# Reading a nanobody interface on a DUF1858 protein

The target is a bacterial DUF1858 domain-containing protein: MTREGLIKPEMMVGDVLKEYPAVRGKVKELFGAECLQCRSNRLETILYTSWHKGLDPAQVCRELNAVLKAK

The starting binder is a nanobody of 119 residues: QVQLQESGGGLVQAGGSLRLSCAASGSTENIIEYGWYRQAPGKEREFVAAILSDGSTEYRDSVKGRFTISRDNAKNTVYLQMNSLKPEDTAVYYCAALLRIRGRVYLYWGQGTQVTVSS

In silico complex, binder last:
Amino acid sequence: MTREGLIKPEMMVGDVLKEYPAVRGKVKELFGAECLQCRSNRLETILYTSWHKGLDPAQVCRELNAVLKAK
Amino acid sequence: QVQLQESGGGLVQAGGSLRLSCAASGSTENIIEYGWYRQAPGKEREFVAAILSDGSTEYRDSVKGRFTISRDNAKNTVYLQMNSLKPEDTAVYYCAALLRIRGRVYLYWGQGTQVTVSS
Repeated sequence: MTREGLIKPEMMVGDVLKEYPAVRGKVKELFGAECLQCRSNRLETILYTSWHKGLDPAQVCRELNAVLKAK
Repeated sequence: QVQLQESGGGLVQAGGSLRLSCAASGSTENIIEYGWYRQAPGKEREFVAAILSDGSTEYRDSVKGRFTISRDNAKNTVYLQMNSLKPEDTAVYYCAALLRIRGRVYLYWGQGTQVTVSS
């Protein structure tokens, strides 16, 4: 087990988008376009956002990290 | 620092009912929301129901009208009443609790309880 994934549930959505712009499309897919545009949504964690979207936060993080590995 | 223990799972005939319970212990004063997720073999864990901090409830579309989440704050317990059960509801059901501590959120999971619905 050499790399579990750089994106973790406790990270804020805004920080993830800033640090890993490649995941922008997947974030829009999972959380909706408003998550990319509204500042208050970007201050929430992936965990909290996933929970309120009825998504499993661990699965969300796996999908986001898969984008980073897709090359 | 919360422990969640589910109970009430088992075998039931299609069309039947079960009531799941989830007792929370530990730092329960920090729990703001509860939820139920489920995982069938070979599938990813999926959302079932949540009761939010304002008391509102959310459900997966496929269980709306059949399942009801409720909580008893005095007992630190959340329930899932499952009616009109179908074989596709067969899964391990997990209780989850969302905590807020000093502005940070944390998510704790129970160990799961098996629900099997026979046709």

The site includes a helical stretch of the target bearing Leu47, Tyr48, Trp51 and His52, a loop from Gly54 to Asp56, and the next helix, beginning at Pro57. The nanobody's CDR loops gather around the first stretch, while its framework meets the target's loop and Gln59. Numbering runs sequentially along each chain, with no antibody scheme.

All structures and outcomes here are computed, so experiments might tell a different story. Each candidate changes the current lead, which at first is the starting nanobody.

## Around the target's Trp51

Does leucine in place of the binder's Gly35 leave binding intact? No, it is predicted to impair binding severely. This CDR1 glycine only grazes the target's Trp51, and with leucine the nanobody cannot be placed reliably on the target. There may be no room for a side chain here.

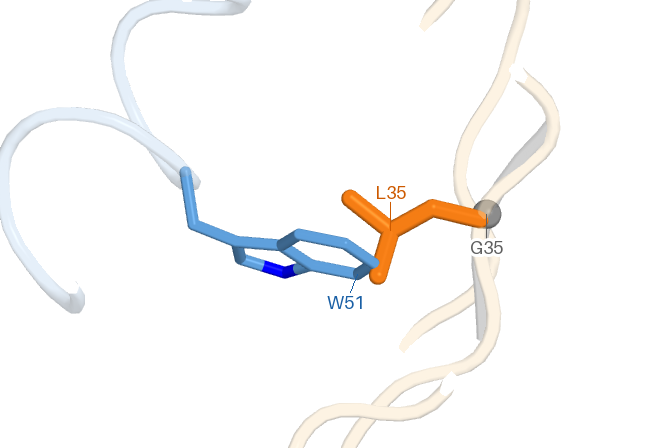
Leucine (orange) in place of Gly35 (gray), overlaid on the lead's pose beside the target's Trp51 (blue). In every panel, a dashed line is a polar contact in that particular model; the text follows the consensus of the predictions, so the two can differ.

With valine in place of Leu107, how well does the nanobody bind? Probably far less well than before. In CDR3, leucine rests against the target's Leu47, Trp51 and Pro57, whereas the valine candidate has no convincing bound structure. Valine is also hydrophobic, but may be too short or the wrong shape.

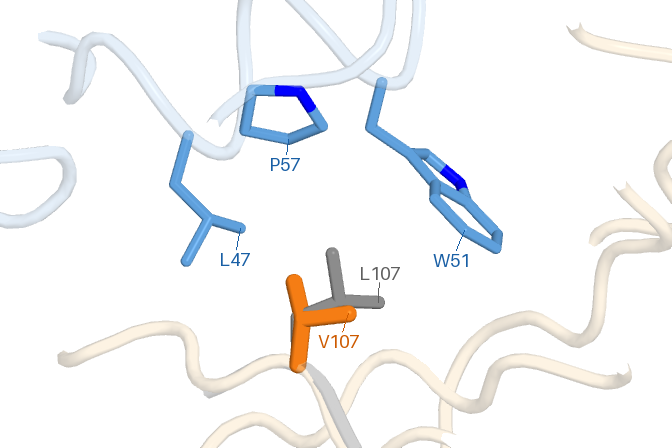
Valine in place of Leu107, overlaid on the lead's pose, with the target's Leu47, Trp51 and Pro57.

Does isoleucine in place of the binder's Leu107 raise, lower or preserve binding? It lowers predicted binding sharply, again leaving the complex uncertain. Isoleucine matches leucine in size but branches closer to the backbone, which suggests that shape matters in this patch.

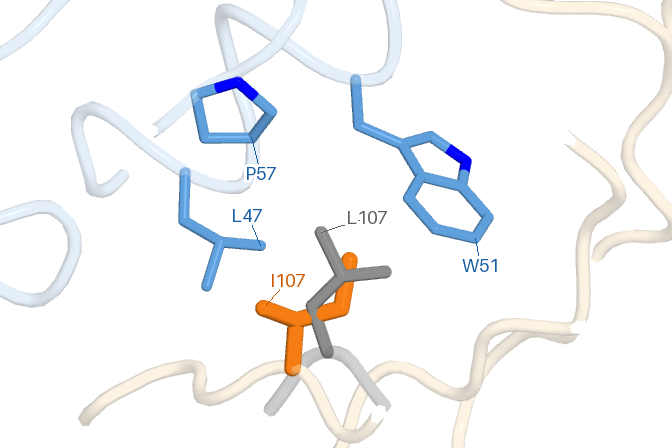
Isoleucine in place of Leu107, with the target's Leu47, Trp51 and Pro57.

## CDR3 and CDR1 along the helix

Does binding survive tyrosine in place of the binder's Val105? Yes, and it is predicted to improve, making this the current lead. Valine in CDR3 touches the target's Leu47 and Tyr48, while tyrosine lies against Tyr48 alone. A broad aromatic ring may suit that neighbor better than a small branched group.

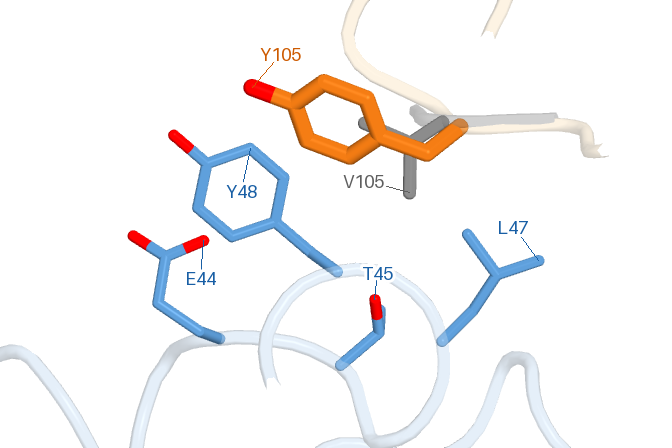
Tyrosine in place of Val105, with the target's Glu44, Thr45, Leu47 and Tyr48.

How well does the nanobody bind with phenylalanine in place of Tyr34? Probably about as well as before, and the lead keeps tyrosine. Either ring at this CDR1 position makes only glancing contact with the target's Trp51, so the hydroxyl seems to add little.

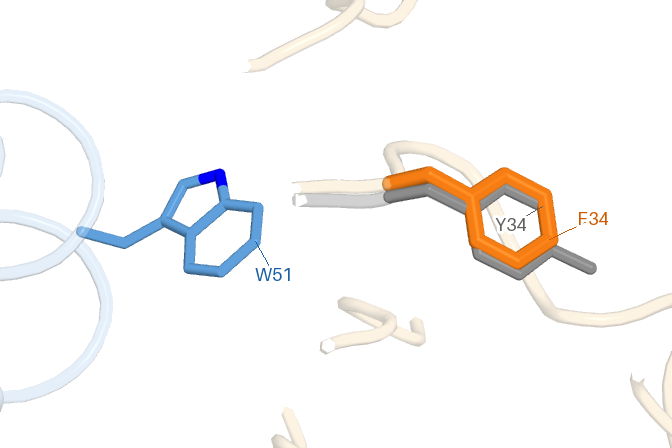
Phenylalanine in place of Tyr34, near the target's Trp51.

Is binding raised, lowered or preserved by valine in place of the binder's Tyr106? It is preserved in the prediction, and the lead stands. This CDR3 position gives up a faint contact with the target's Leu47, while the binder's Tyr37 picks one up with the target's Asp56. The net effect appears negligible.

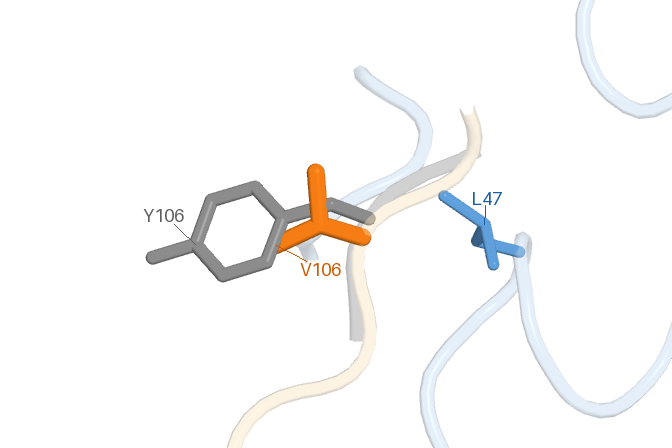
Valine in place of Tyr106, near the target's Leu47.

Does lysine in place of the binder's Tyr105 leave binding intact? No, computed binding falls steeply. Tyrosine leans on the target's Tyr48, but lysine yields no trustworthy complex. A flexible, charged side chain is probably a poor partner for a surface that accepts valine and prefers tyrosine.

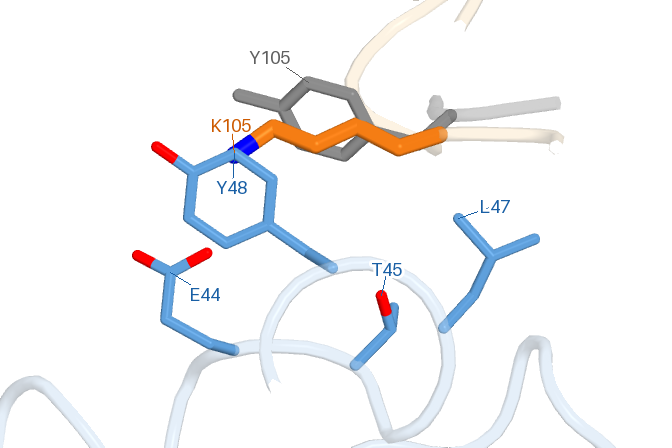
Lysine in place of Tyr105, overlaid on the lead's pose, with the target's Glu44, Thr45, Leu47 and Tyr48.

With aspartate in place of Gly35, how well does the nanobody bind? Probably much less well. No dependable arrangement emerges, so the cause is an inference: aspartate adds both bulk and a charge beside the target's Trp51, where glycine needs almost no space.

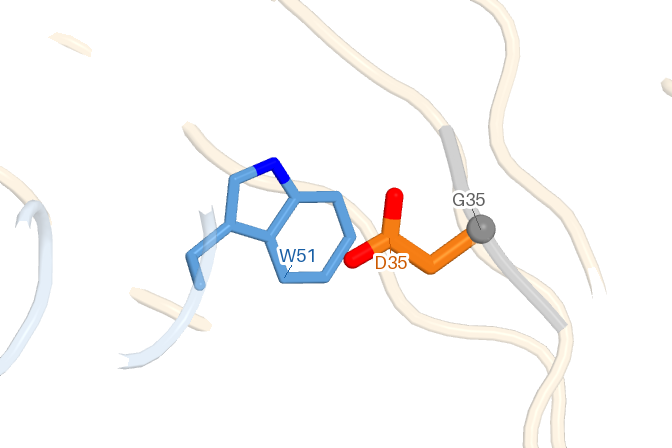
Aspartate in place of Gly35, overlaid on the lead's pose beside the target's Trp51.

## The target's His52 and its neighbors

Does lysine in place of the binder's Glu58 raise, lower or preserve binding? It raises predicted binding, and joins Tyr105 in the current lead. The CDR2 glutamate has no lasting contact with the target, whereas lysine forms a hydrogen bond to the backbone of the target's His52. Its amine can donate to a carbonyl, as a carboxylate cannot, though the charge reversal may also contribute.

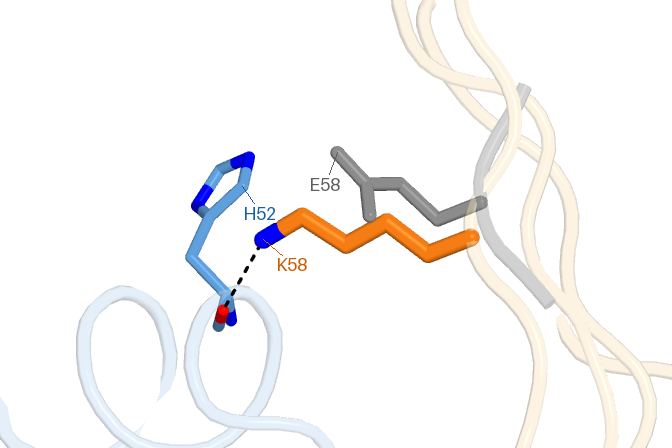
Lysine in place of Glu58, with the target's His52.

Does binding hold up with methionine in place of the binder's Leu107? No, it is predicted to weaken greatly. Methionine reaches the same target residues as leucine, namely Leu47, Trp51 and Pro57, so the contacts do not explain the loss. Its greater flexibility or different shape could be responsible.

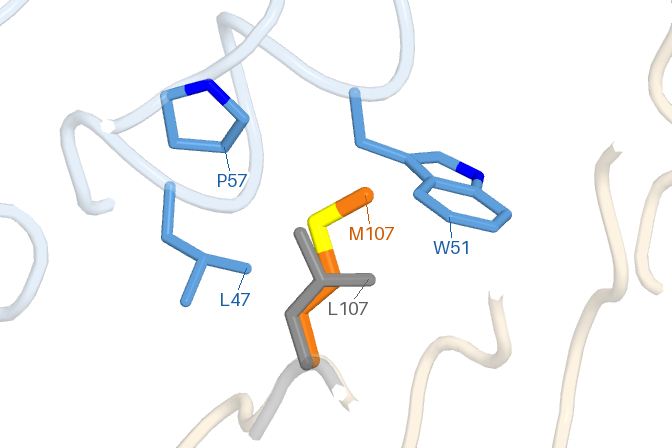
Methionine in place of Leu107, with the target's Leu47, Trp51 and Pro57.

How well does the nanobody bind with aspartate in place of Glu33? Probably less well than before. The CDR1 glutamate sits against the target's Trp51 and hydrogen bonds to both it and His52. Aspartate retains the Trp51 contacts but loses the bond to His52, plausibly because it is one carbon shorter.

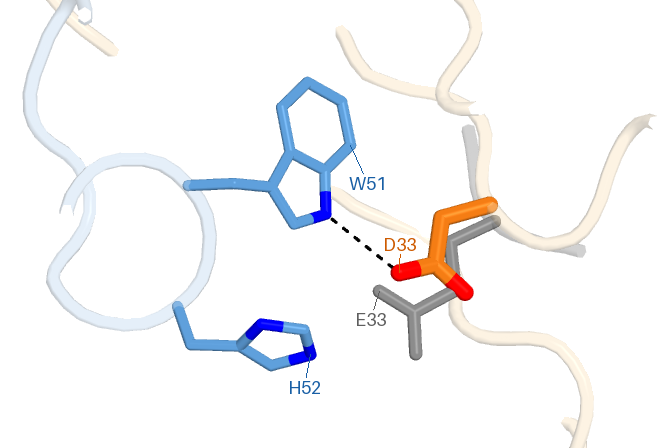
Aspartate in place of Glu33, with the target's Trp51 and His52.

Does glutamine in place of the binder's Tyr34 strengthen, weaken or preserve binding? It is expected to preserve it, so the lead is unchanged. Glutamine skims the target's Trp51 just as tyrosine does, suggesting that the interface needs no aromatic ring here.

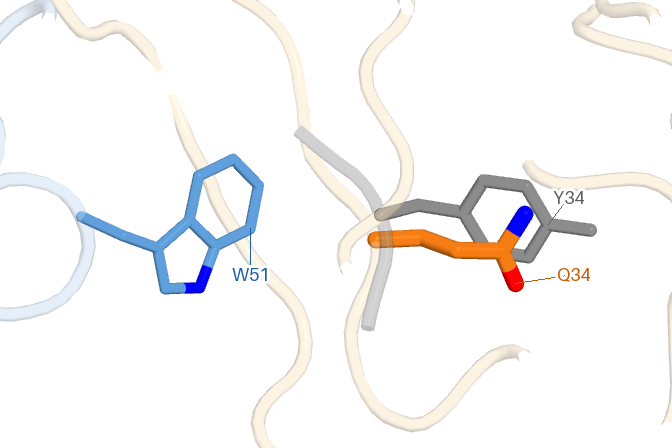
Glutamine in place of Tyr34, near the target's Trp51.

## The helix face from Leu47 to His52 of the target

Does leucine in place of the binder's Tyr106 leave binding intact? Yes, predicted binding is essentially untouched, and the lead keeps tyrosine. Like valine, leucine loses the marginal contact with the target's Leu47, which therefore seems dispensable.

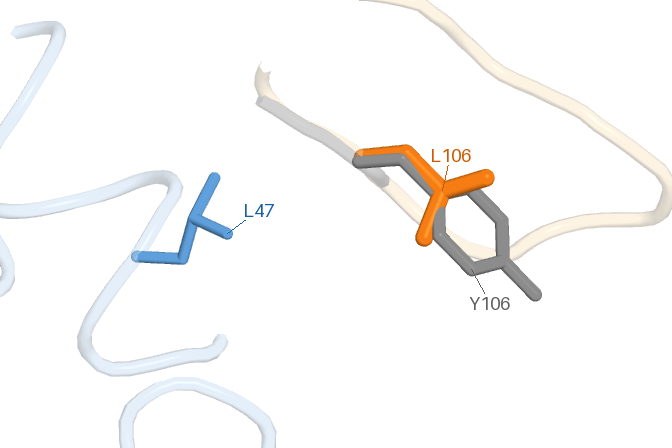
Leucine in place of Tyr106, near the target's Leu47.

With tyrosine in place of Glu33, how well does the nanobody bind? Probably far less well than before. Glutamate bridges the target's Trp51 and His52, while the tyrosine candidate finds no reliable position. A bulky neutral ring is unlikely to reproduce the carboxylate's hydrogen bonds.

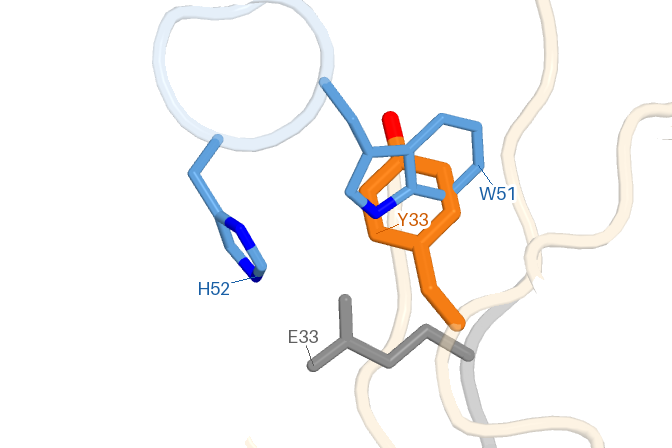
Tyrosine in place of Glu33, overlaid on the lead's pose, with the target's Trp51 and His52.

Is binding raised, lowered or preserved by glutamate in place of the binder's Leu107? It is lowered drastically in the prediction, with no credible complex to inspect. Setting a charge against the target's Leu47, Trp51 and Pro57 would likely strip away its water with little in return.

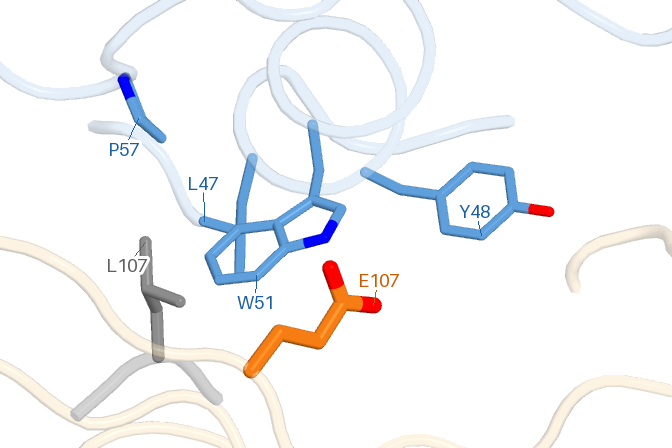
Glutamate in place of Leu107, with the target's Leu47, Tyr48, Trp51 and Pro57.

Does tyrosine in place of the binder's Leu52 leave binding intact? Yes, and modelled binding improves, so this becomes the current lead. Both side chains at this CDR2 position press against the target's His52, and a ring may fit the flat histidine better. The contacts alone do not explain the gain, since the binder's Lys58 loses its bond to the His52 backbone and its Leu107 no longer meets the target's Leu47.

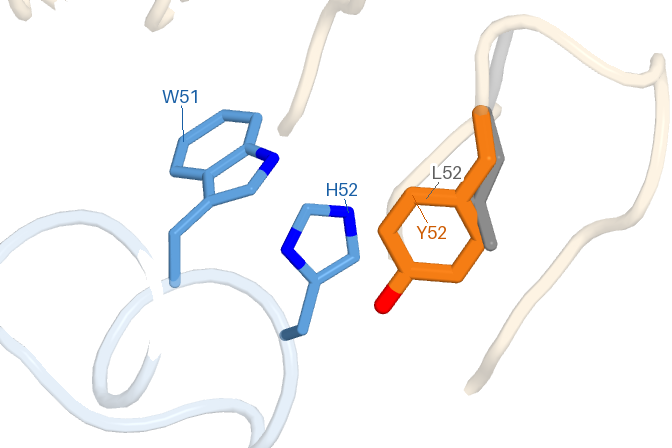
Tyrosine in place of Leu52, with the target's Trp51 and His52.

How well does the nanobody bind with tyrosine in place of Gly35? Probably much less well than before. As with leucine and aspartate, its position on the target becomes uncertain. Such different side chains faring alike points to crowding near the target's Trp51, or to a backbone that needs glycine.

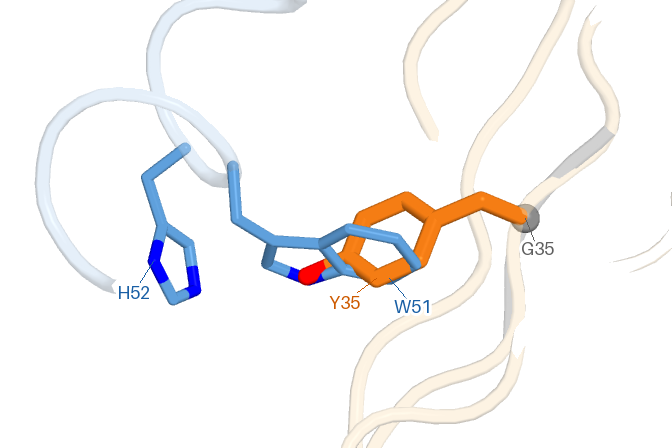
Tyrosine in place of Gly35, overlaid on the lead's pose, with the target's Trp51 and His52.

## The whole interface

The best candidate carries tyrosine in place of Val105, lysine in place of Glu58 and tyrosine in place of Leu52. It is predicted to bind far better than the start, with moderate confidence in the modelled interface.

Its sequence is: QVQLQESGGGLVQAGGSLRLSCAASGSTENIIEYGWYRQAPGKEREFVAAIYSDGSTKYRDSVKGRFTISRDNAKNTVYLQMNSLKPEDTAVYYCAALLRIRGRYYLYWGQGTQVTVSS

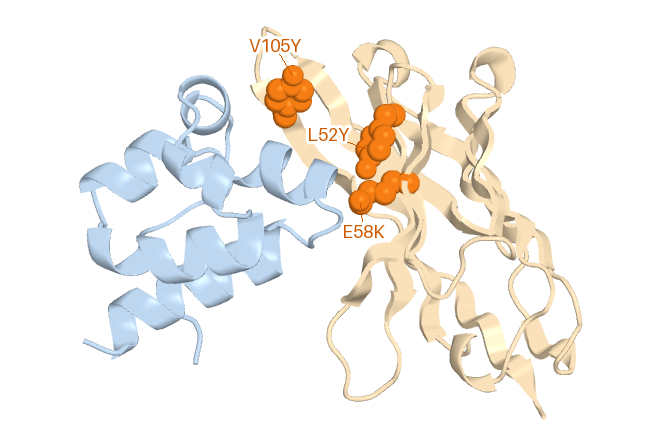
The final complex, with the target pale blue, the binder pale orange and the changed side chains as orange spheres.

The predictions favor a binder that surrounds the target's Trp51 with Glu33, Ala96, Leu98 and Leu107. Glutamate at 33 has the reach to bond to the target's His52 as well, and leucine at 107 outperforms even its hydrophobic relatives. Tyrosines at 52 and 105 are favored against the target's His52 and Tyr48, respectively. Lysine is preferred to glutamate at 58, although its hydrogen bond is absent from the final complex.

The framework supplies further contacts that no candidate tests: Tyr37 with the target's Leu55 and Asp56, Phe47 with its Gly54, and salt bridges from Arg45 and Glu44 to its Asp56 and Arg62. Binder positions 34 and 106 tolerate the changes tried. The predictions argue against adding a side chain at 35, replacing Leu107, putting lysine at 105, or trading Glu33 for a shorter acid or a bulky ring.